# Antibody Fv variants against Mini-ribonuclease 3

Target, Mini-ribonuclease 3 from Eubacteriales: MFEAMEKAFQIGEVNVALYSPLTLAYIGDCVYELIIRTNLVTRGNAPVNKLNKKASNLAKASTQARIIESIMDMLSEDEEAAYKRGRNAHSCTKAKNASTSDYRKATGFEALIGYLYLQKKFDRIMELVKKGFQEEHIS

Starting Fv, numbered sequentially along each chain: VH: QVQLVQSGAEVKKPGASVKVSCKAFGYTFDGYRIHWVRQAPGQGLEWVGWINPKSGRTKYAQKFQGRVTMTRDTSISTAYMELSRLRSDDTAVYYCARQDFGSVLDPLDVWGQGTMVTVSS VL: DIQMTQSPSSVSASVGDRVTIACRASQDIQKLFNWYQQRPGKAPQLLIYAAKNLQSGVPSRFSGSGSGTDFTLTINSLQPEDFATYYCQQVLSSPYTFGGGTKLEIK

Here is the predicted structure of the unmutated complex.
Amino acid sequence: MFEAMEKAFQIGEVNVALYSPLTLAYIGDCVYELIIRTNLVTRGNAPVNKLNKKASNLAKASTQARIIESIMDMLSEDEEAAYKRGRNAHSCTKAKNASTSDYRKATGFEALIGYLYLQKKFDRIMELVKKGFQEEHIS
Amino acid sequence: QVQLVQSGAEVKKPGASVKVSCKAFGYTFDGYRIHWVRQAPGQGLEWVGWINPKSGRTKYAQKFQGRVTMTRDTSISTAYMELSRLRSDDTAVYYCARQDFGSVLDPLDVWGQGTMVTVSS
Amino acid sequence: DIQMTQSPSSVSASVGDRVTIACRASQDIQKLFNWYQQRPGKAPQLLIYAAKNLQSGVPSRFSGSGSGTDFTLTINSLQPEDFATYYCQQVLSSPYTFGGGTKLEIK
Repeated sequence: MFEAMEKAFQIGEVNVALYSPLTLAYIGDCVYELIIRTNLVTRGNAPVNKLNKKASNLAKASTQARIIESIMDMLSEDEEAAYKRGRNAHSCTKAKNASTSDYRKATGFEALIGYLYLQKKFDRIMELVKKGFQEEHIS
Repeated sequence: QVQLVQSGAEVKKPGASVKVSCKAFGYTFDGYRIHWVRQAPGQGLEWVGWINPKSGRTKYAQKFQGRVTMTRDTSISTAYMELSRLRSDDTAVYYCARQDFGSVLDPLDVWGQGTMVTVSS
Repeated sequence: DIQMTQSPSSVSASVGDRVTIACRASQDIQKLFNWYQQRPGKAPQLLIYAAKNLQSGVPSRFSGSGSGTDFTLTINSLQPEDFATYYCQQVLSSPYTFGGGTKLEIK
């Protein structure tokens, strides 16, 4: 799909080092959602209300936070940096509560996915998401 | 009352190995990475690596790769660092320190007292 | 690897003085940066985390500032117990490198 978009929209080369962590999280959010919805839809035709509920549960900040915590040790040096830059992009010096910490970790996780996506490291994205689902018992 | 307590000083000959222990008190051992940092006499701090006690996963600085092994025993909340094929320039104080890797700030907030390892012929 | 360059390597000052210590990262590390204090014969202790936040029990005369590549530690109204070596550290990615240290001597 990425190569098809490049051809259709004449997309030039992307240097991810020039991108803000929040821009990487912006596209990573979409990539992660696509993975979730593809996984849910391909398991069978189901009512949209059930699909939306399952997708929302998998996409919410607390779920993403648990996923990245379980896989953080397997990140390479550049992947760890991409995650942490996204996680700490907001200027809050202390988390007020667990939902604030979860939101920052989720943003970091999405930034990591966006970072890999723009480099066309699709197999690496699948490896990380699959491992995170396994560790958190998400089928 | 969170603390890390390390094993005592060691004197070794070149070519030997040393194993330093770091026992944790007052917190959930699995919740924090254990880092190892060394300091040669009169010198600065040098990062050796970390271990995640929950998974046993490790990461080592390149200069120690192949000579260092970090392990843990979660049943006694203890981390270990073993350094093999010792050289005189491995003479240093070896510190363990915990990292709250589940937080968004990642500091080394608690340090052990250090273990002096002397390598002399 | 991210290099941390710390300056000065040593400083001598009097009780009551203001002292500023600098640390520069070889690349942008945002605020993923800590300061440690090491008193003679003791283990290092966390002083400041995330560039500017004082660790519990650290006196308010200590302050940190900076983001990106340039960071400073400031001690207002230097006290005799502040005789120590100060280290910066980046925590963006492994290896979690330290600066070379700044030895603070009290006259």

Nothing here was measured; every structure and outcome is a prediction.

## The heavy CDR-H3 loop

The first mutant was heavy Val104Ile. In the starting design, which served as the baseline, the valine lay against target Arg87 and Arg104, and its backbone hydrogen-bonded to target Arg87 and Asn88. Predicted affinity stayed about level, so valine remained. Isoleucine also reached target Lys105 but lost those backbone bonds, perhaps an even trade.

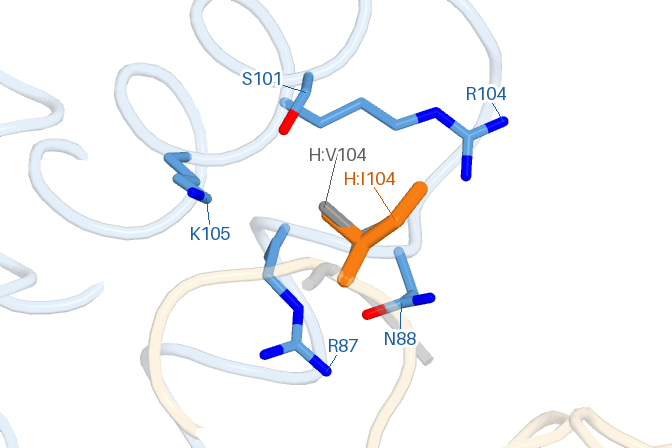
Heavy Val104Ile, with the old side chain in gray, the new one in orange, and target Arg87, Asn88, Ser101, Arg104 and Lys105 in blue. Here and below, any dashes link polar atoms that lie close in one sampled model; a bond that most other predictions lack is treated as absent in the text.

Heavy Gly102Ala added a methyl group to a residue whose backbone hydrogen-bonded to target Lys105. The mutant came out roughly even with the baseline in the prediction and was set aside. Alanine lacked that bond and only grazed target Ser101, suggesting that the bond contributed little.

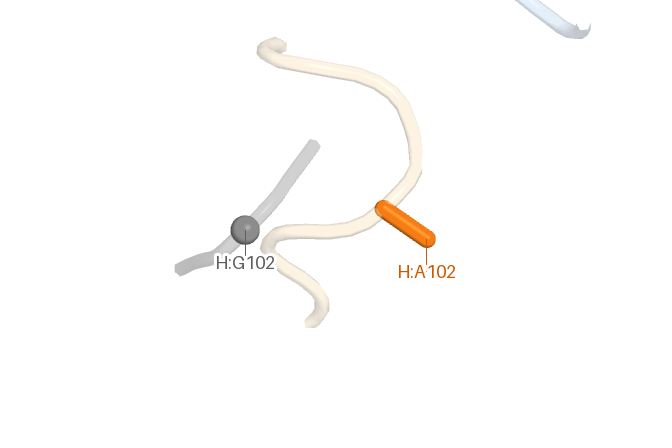
Heavy Gly102Ala, with the old binder laid onto the new pose and no target residue near enough to draw.

Heavy Ser103Pro replaced a serine that made only glancing contact with target Arg87. This mutant was predicted to bind far worse and was dropped. The model could not place it reliably on the target. Proline restricts the backbone and removes its amide hydrogen, so it may have distorted the loop.

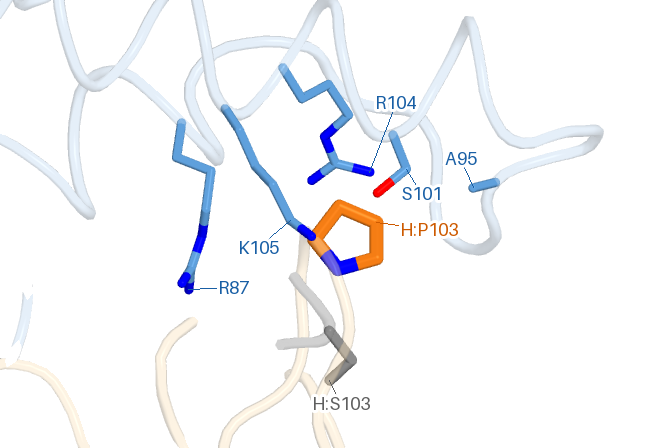
Heavy Ser103Pro laid onto the baseline pose, near target Arg87, Ala95, Ser101, Arg104 and Lys105.

Heavy Asp106Leu changed an aspartate that formed salt bridges with target Lys84 and Arg87. Predicted affinity fell sharply, and aspartate stayed. No dependable binding arrangement emerged, probably because leucine, though similar in shape, could not balance the positive charges on that helix.

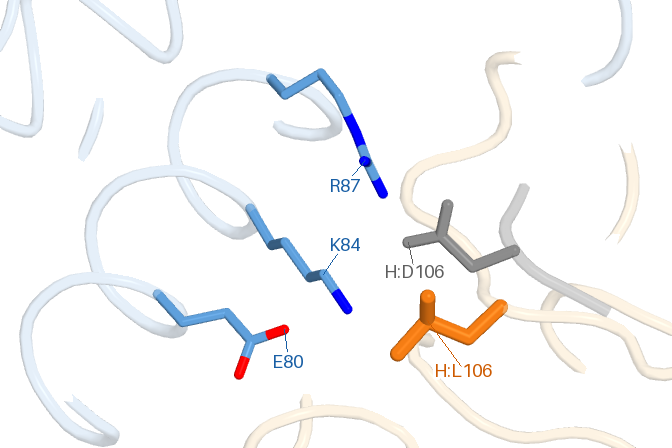
Heavy Asp106Leu laid onto the baseline pose, near target Glu80, Lys84 and Arg87.

## Heavy CDR-H2 and the light loops

Heavy Lys59Arg exchanged one positive side chain for another where lysine just brushed target Leu75 and Ser76. The prediction hardly moved, leaving the baseline unchanged. Arginine hydrogen-bonded to the backbone of target Leu75, but a peripheral bond like this may do little more than replace one to water.

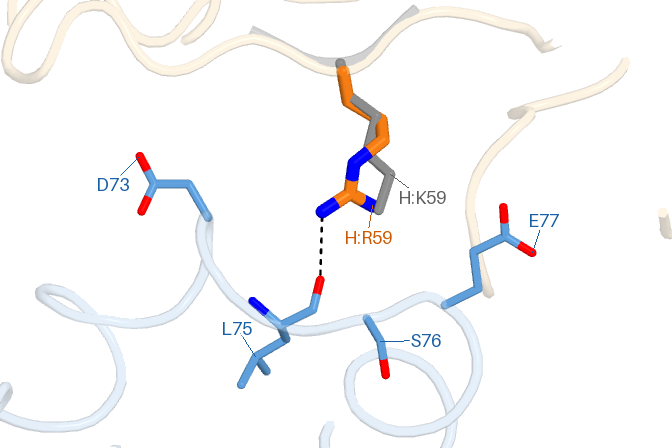
Heavy Lys59Arg beside target Asp73, Leu75, Ser76 and Glu77.

Light Gln30Met, in CDR-L1, replaced a glutamine that rested against target Arg85 and hydrogen-bonded to its backbone. The mutant came out ahead in the prediction and became the baseline. Methionine gave up the bond, stayed against target Arg85 and reached Ala89. A flexible nonpolar side chain plausibly suited the carbon stretch of the arginine and the alanine methyl, while being easier to strip of water than an amide.

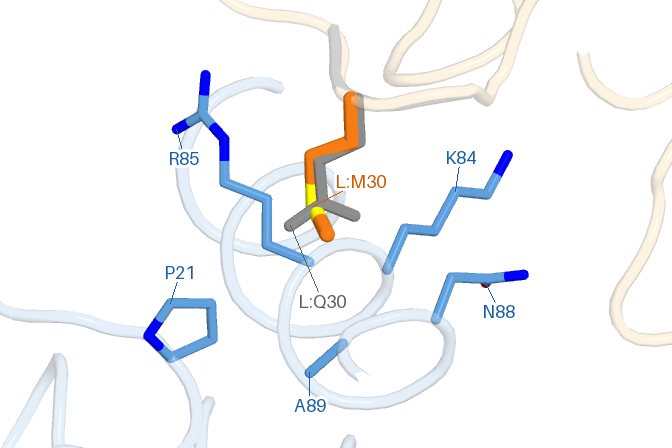
Light Gln30Met among target Pro21, Lys84, Arg85, Asn88 and Ala89.

In CDR-L3, light Leu92Pro altered a leucine nestled against target Ala81 and Arg85. The result was a far poorer predicted binder, which was discarded. Its position on the target was too uncertain to assign contacts. Proline may have both removed useful packing and bent a loop whose neighboring residues bonded to the target through their backbone.

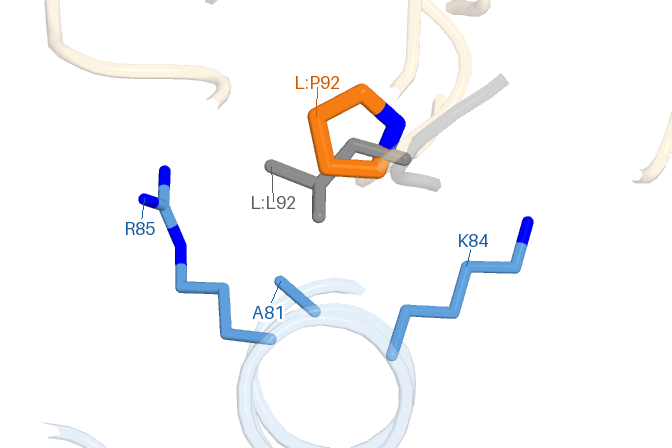
Light Leu92Pro with target Ala81, Lys84 and Arg85.

## Around the target's basic stretch and adjoining loop

Heavy Leu105Asp put a negative charge into CDR-H3, where leucine had leaned on target Thr93. Predicted affinity rose, and the edit joined light Gln30Met in the baseline. Aspartate only skimmed target Arg87 and Asn88, and light Gln27 lost its hydrogen bond to target Arg85, so direct contacts did not explain the gain. Longer-range attraction to target Lys84, Arg85 and Arg87 is one possibility.

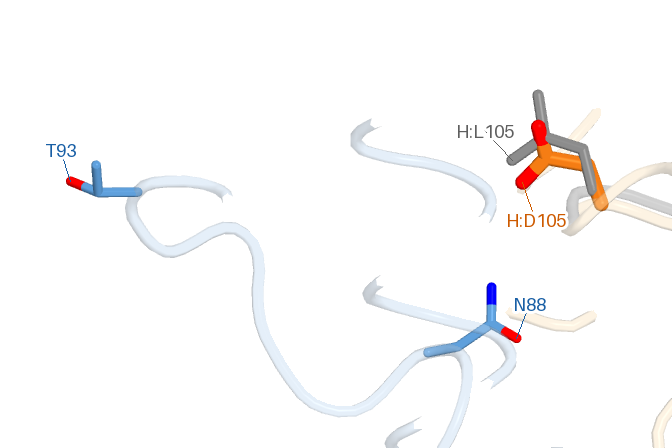
Heavy Leu105Asp near target Asn88 and Thr93.

Light Asp28Leu changed a CDR-L1 residue that hydrogen-bonded to target Arg85 through its own backbone. By the model, this mutant was less likely to bind, and it was not kept. The backbone bond survived, and heavy Arg57 even picked up a bond to the backbone of target Asp73. The contacts thus did not account for the decline, which may have come from removing negative charge near the target arginine.

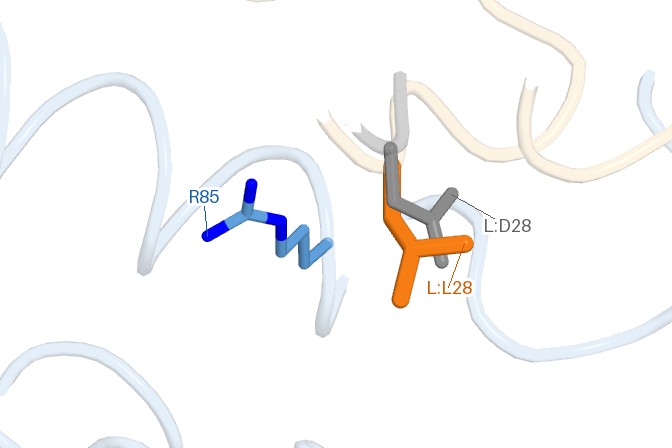
Light Asp28Leu beside target Arg85.

Light Val91Asp replaced a CDR-L3 valine whose backbone hydrogen-bonded to target Lys84. The mutant was predicted to bind better and took over as the baseline. Aspartate kept that bond, while heavy Asp105 gained a hydrogen bond to target Asn88. No new salt bridge appeared, so the benefit may have come from a better overall charge match or a small adjustment of CDR-H3.

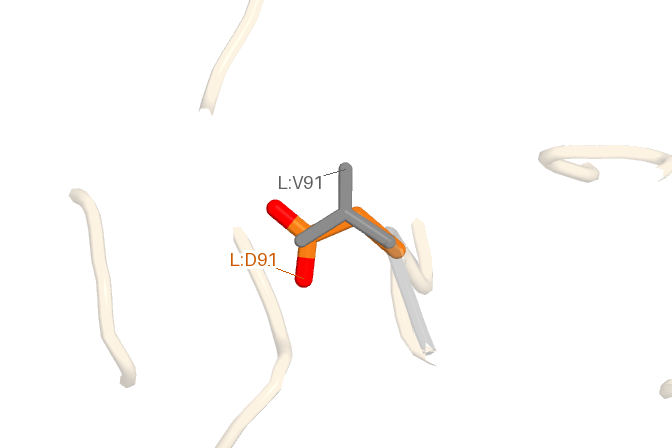
Light Val91Asp, with no target residue near enough to draw.

Light Leu92Phe put an aromatic ring in place of the leucine lying on target Ala81 and Arg85. It came out far behind in the prediction, so leucine was retained. Phenylalanine touched the same residues, but heavy Asp105 lost its bond to target Asn88, light Asp28 its backbone bond to target Arg85, and light Ser93 its contact with target Glu77. The bulkier ring probably nudged the surrounding interface out of position. Together with the proline result, this suggested a site sensitive to shape, where being nonpolar was not enough.

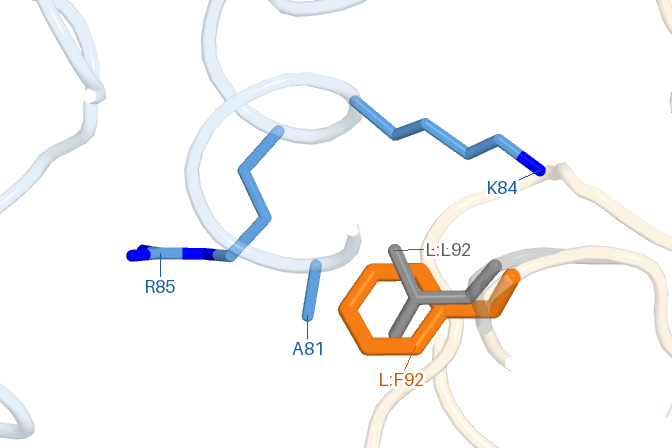
Light Leu92Phe with target Ala81, Lys84 and Arg85.

## Contacts along the target helices

Heavy Arg57Leu removed a positive charge from CDR-H2, where the baseline arginine lay against target Asp73. Predicted binding was essentially unchanged, and the edit was left out. Leucine made the same contact, and light Leu32 gained one with target Asn88. The arginine's charge apparently mattered little, perhaps because heavy Arg33 already paired with that aspartate.

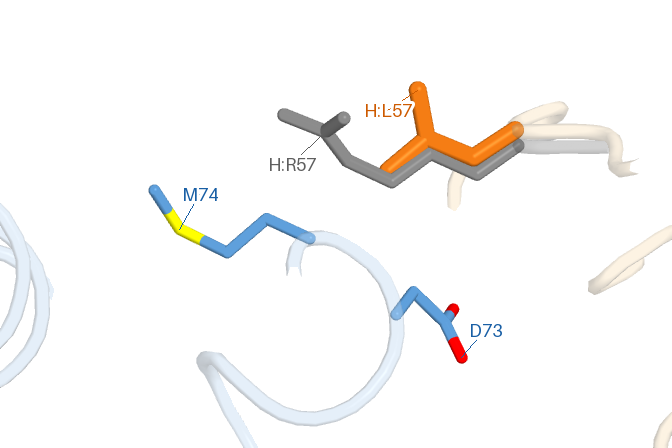
Heavy Arg57Leu next to target Asp73 and Met74.

Heavy Val104Ile came up again on the updated baseline, where valine touched target Arg87, Ser101, Arg104 and Lys105 and made backbone bonds to target Arg87 and Asn88. The two designs were about equally likely to bind, by the model, and valine stayed. This time isoleucine preserved all those contacts and added target Ala95. In both backgrounds, the position seemed to tolerate an extra carbon without benefiting from it.

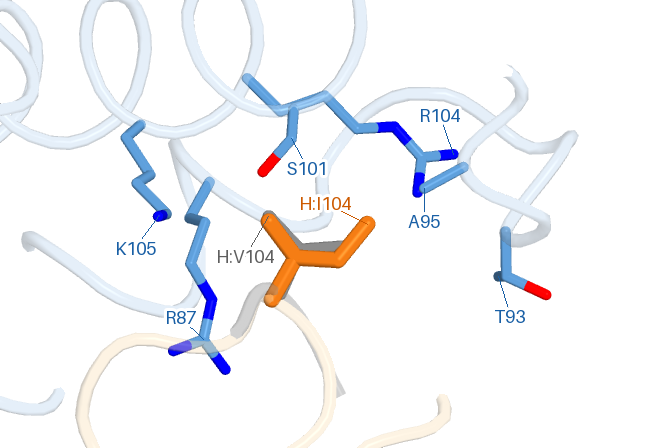
Heavy Val104Ile among target Arg87, Thr93, Ala95, Ser101, Arg104 and Lys105.

Light Tyr96Asp replaced a CDR-L3 tyrosine that rested on target Glu80 and hydrogen-bonded to it. Predicted affinity fell, and the baseline stood. Aspartate found no lasting partner on the target, and light Ser93 lost contact with target Glu77. A new salt bridge from heavy Arg33 to target Glu80 and a hydrogen bond from heavy Ser55 to target Asp73 did not compensate. Aspartate was probably too short to stand in for tyrosine, and its charge ill suited to a nearby glutamate.

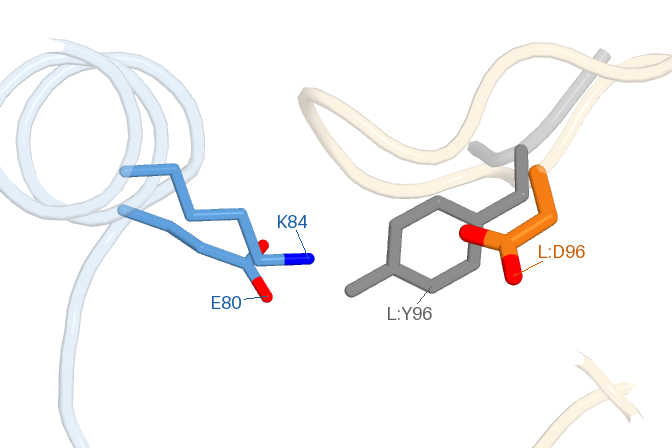
Light Tyr96Asp near target Glu80 and Lys84.

Light Leu32Ile moved the branch point of a CDR-L1 side chain that sat against target Lys84. The mutant was a comparable predicted binder and was not carried forward. Isoleucine held that contact and also touched target Asn88, suggesting that either isomer could cover the lysine's carbon chain.

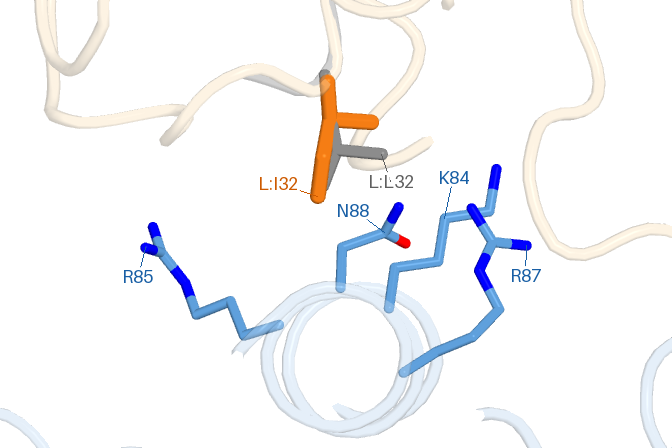
Light Leu32Ile beside target Lys84, Arg85, Arg87 and Asn88.

## The interface as a whole

The best design of the series combined heavy Leu105Asp with light Gln30Met/Val91Asp. It was predicted to bind far better than the start, and its interface was modelled with confidence.

Its sequence: VH: QVQLVQSGAEVKKPGASVKVSCKAFGYTFDGYRIHWVRQAPGQGLEWVGWINPKSGRTKYAQKFQGRVTMTRDTSISTAYMELSRLRSDDTAVYYCARQDFGSVDDPLDVWGQGTMVTVSS VL: DIQMTQSPSSVSASVGDRVTIACRASQDIMKLFNWYQQRPGKAPQLLIYAAKNLQSGVPSRFSGSGSGTDFTLTINSLQPEDFATYYCQQDLSSPYTFGGGTKLEIK

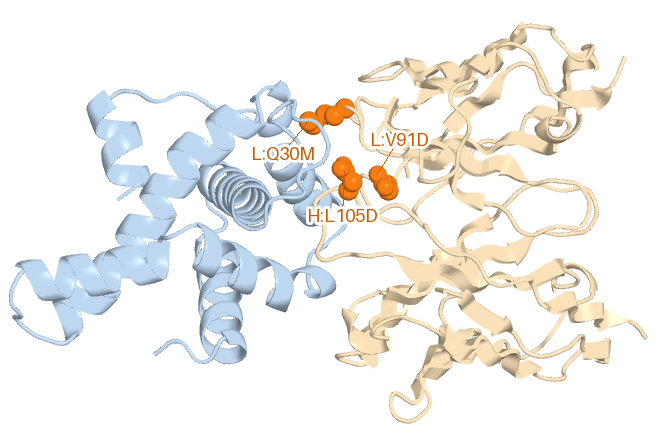
The whole complex, with the target in pale blue, the binder in pale orange and the side chains that differ from the start as orange spheres.

The predictions favored acidic residues around the target's basic stretch of Lys84, Arg85 and Arg87. Heavy Asp106 supplied the salt bridges, while aspartates at heavy 105, light 28 and light 91 each outranked the nonpolar alternative, possibly through longer-range attraction. For packing along that stretch, the model preferred methionine at light 30 and leucine at light 92, and accepted either branched side chain tried at heavy 104 and light 32.

The target's acidic residues had different partners. Light Tyr96 was favored over aspartate opposite target Glu80. Heavy Arg33, Trp50 and Asn52 surrounded target Asp73, and heavy Phe101 lay on target Met72, though none of these was varied.

The predictions argued against proline at heavy 103 or light 92, phenylalanine at light 92, giving up the acids at heavy 106 or light 28, and extending the negative charge to positions facing target Glu80.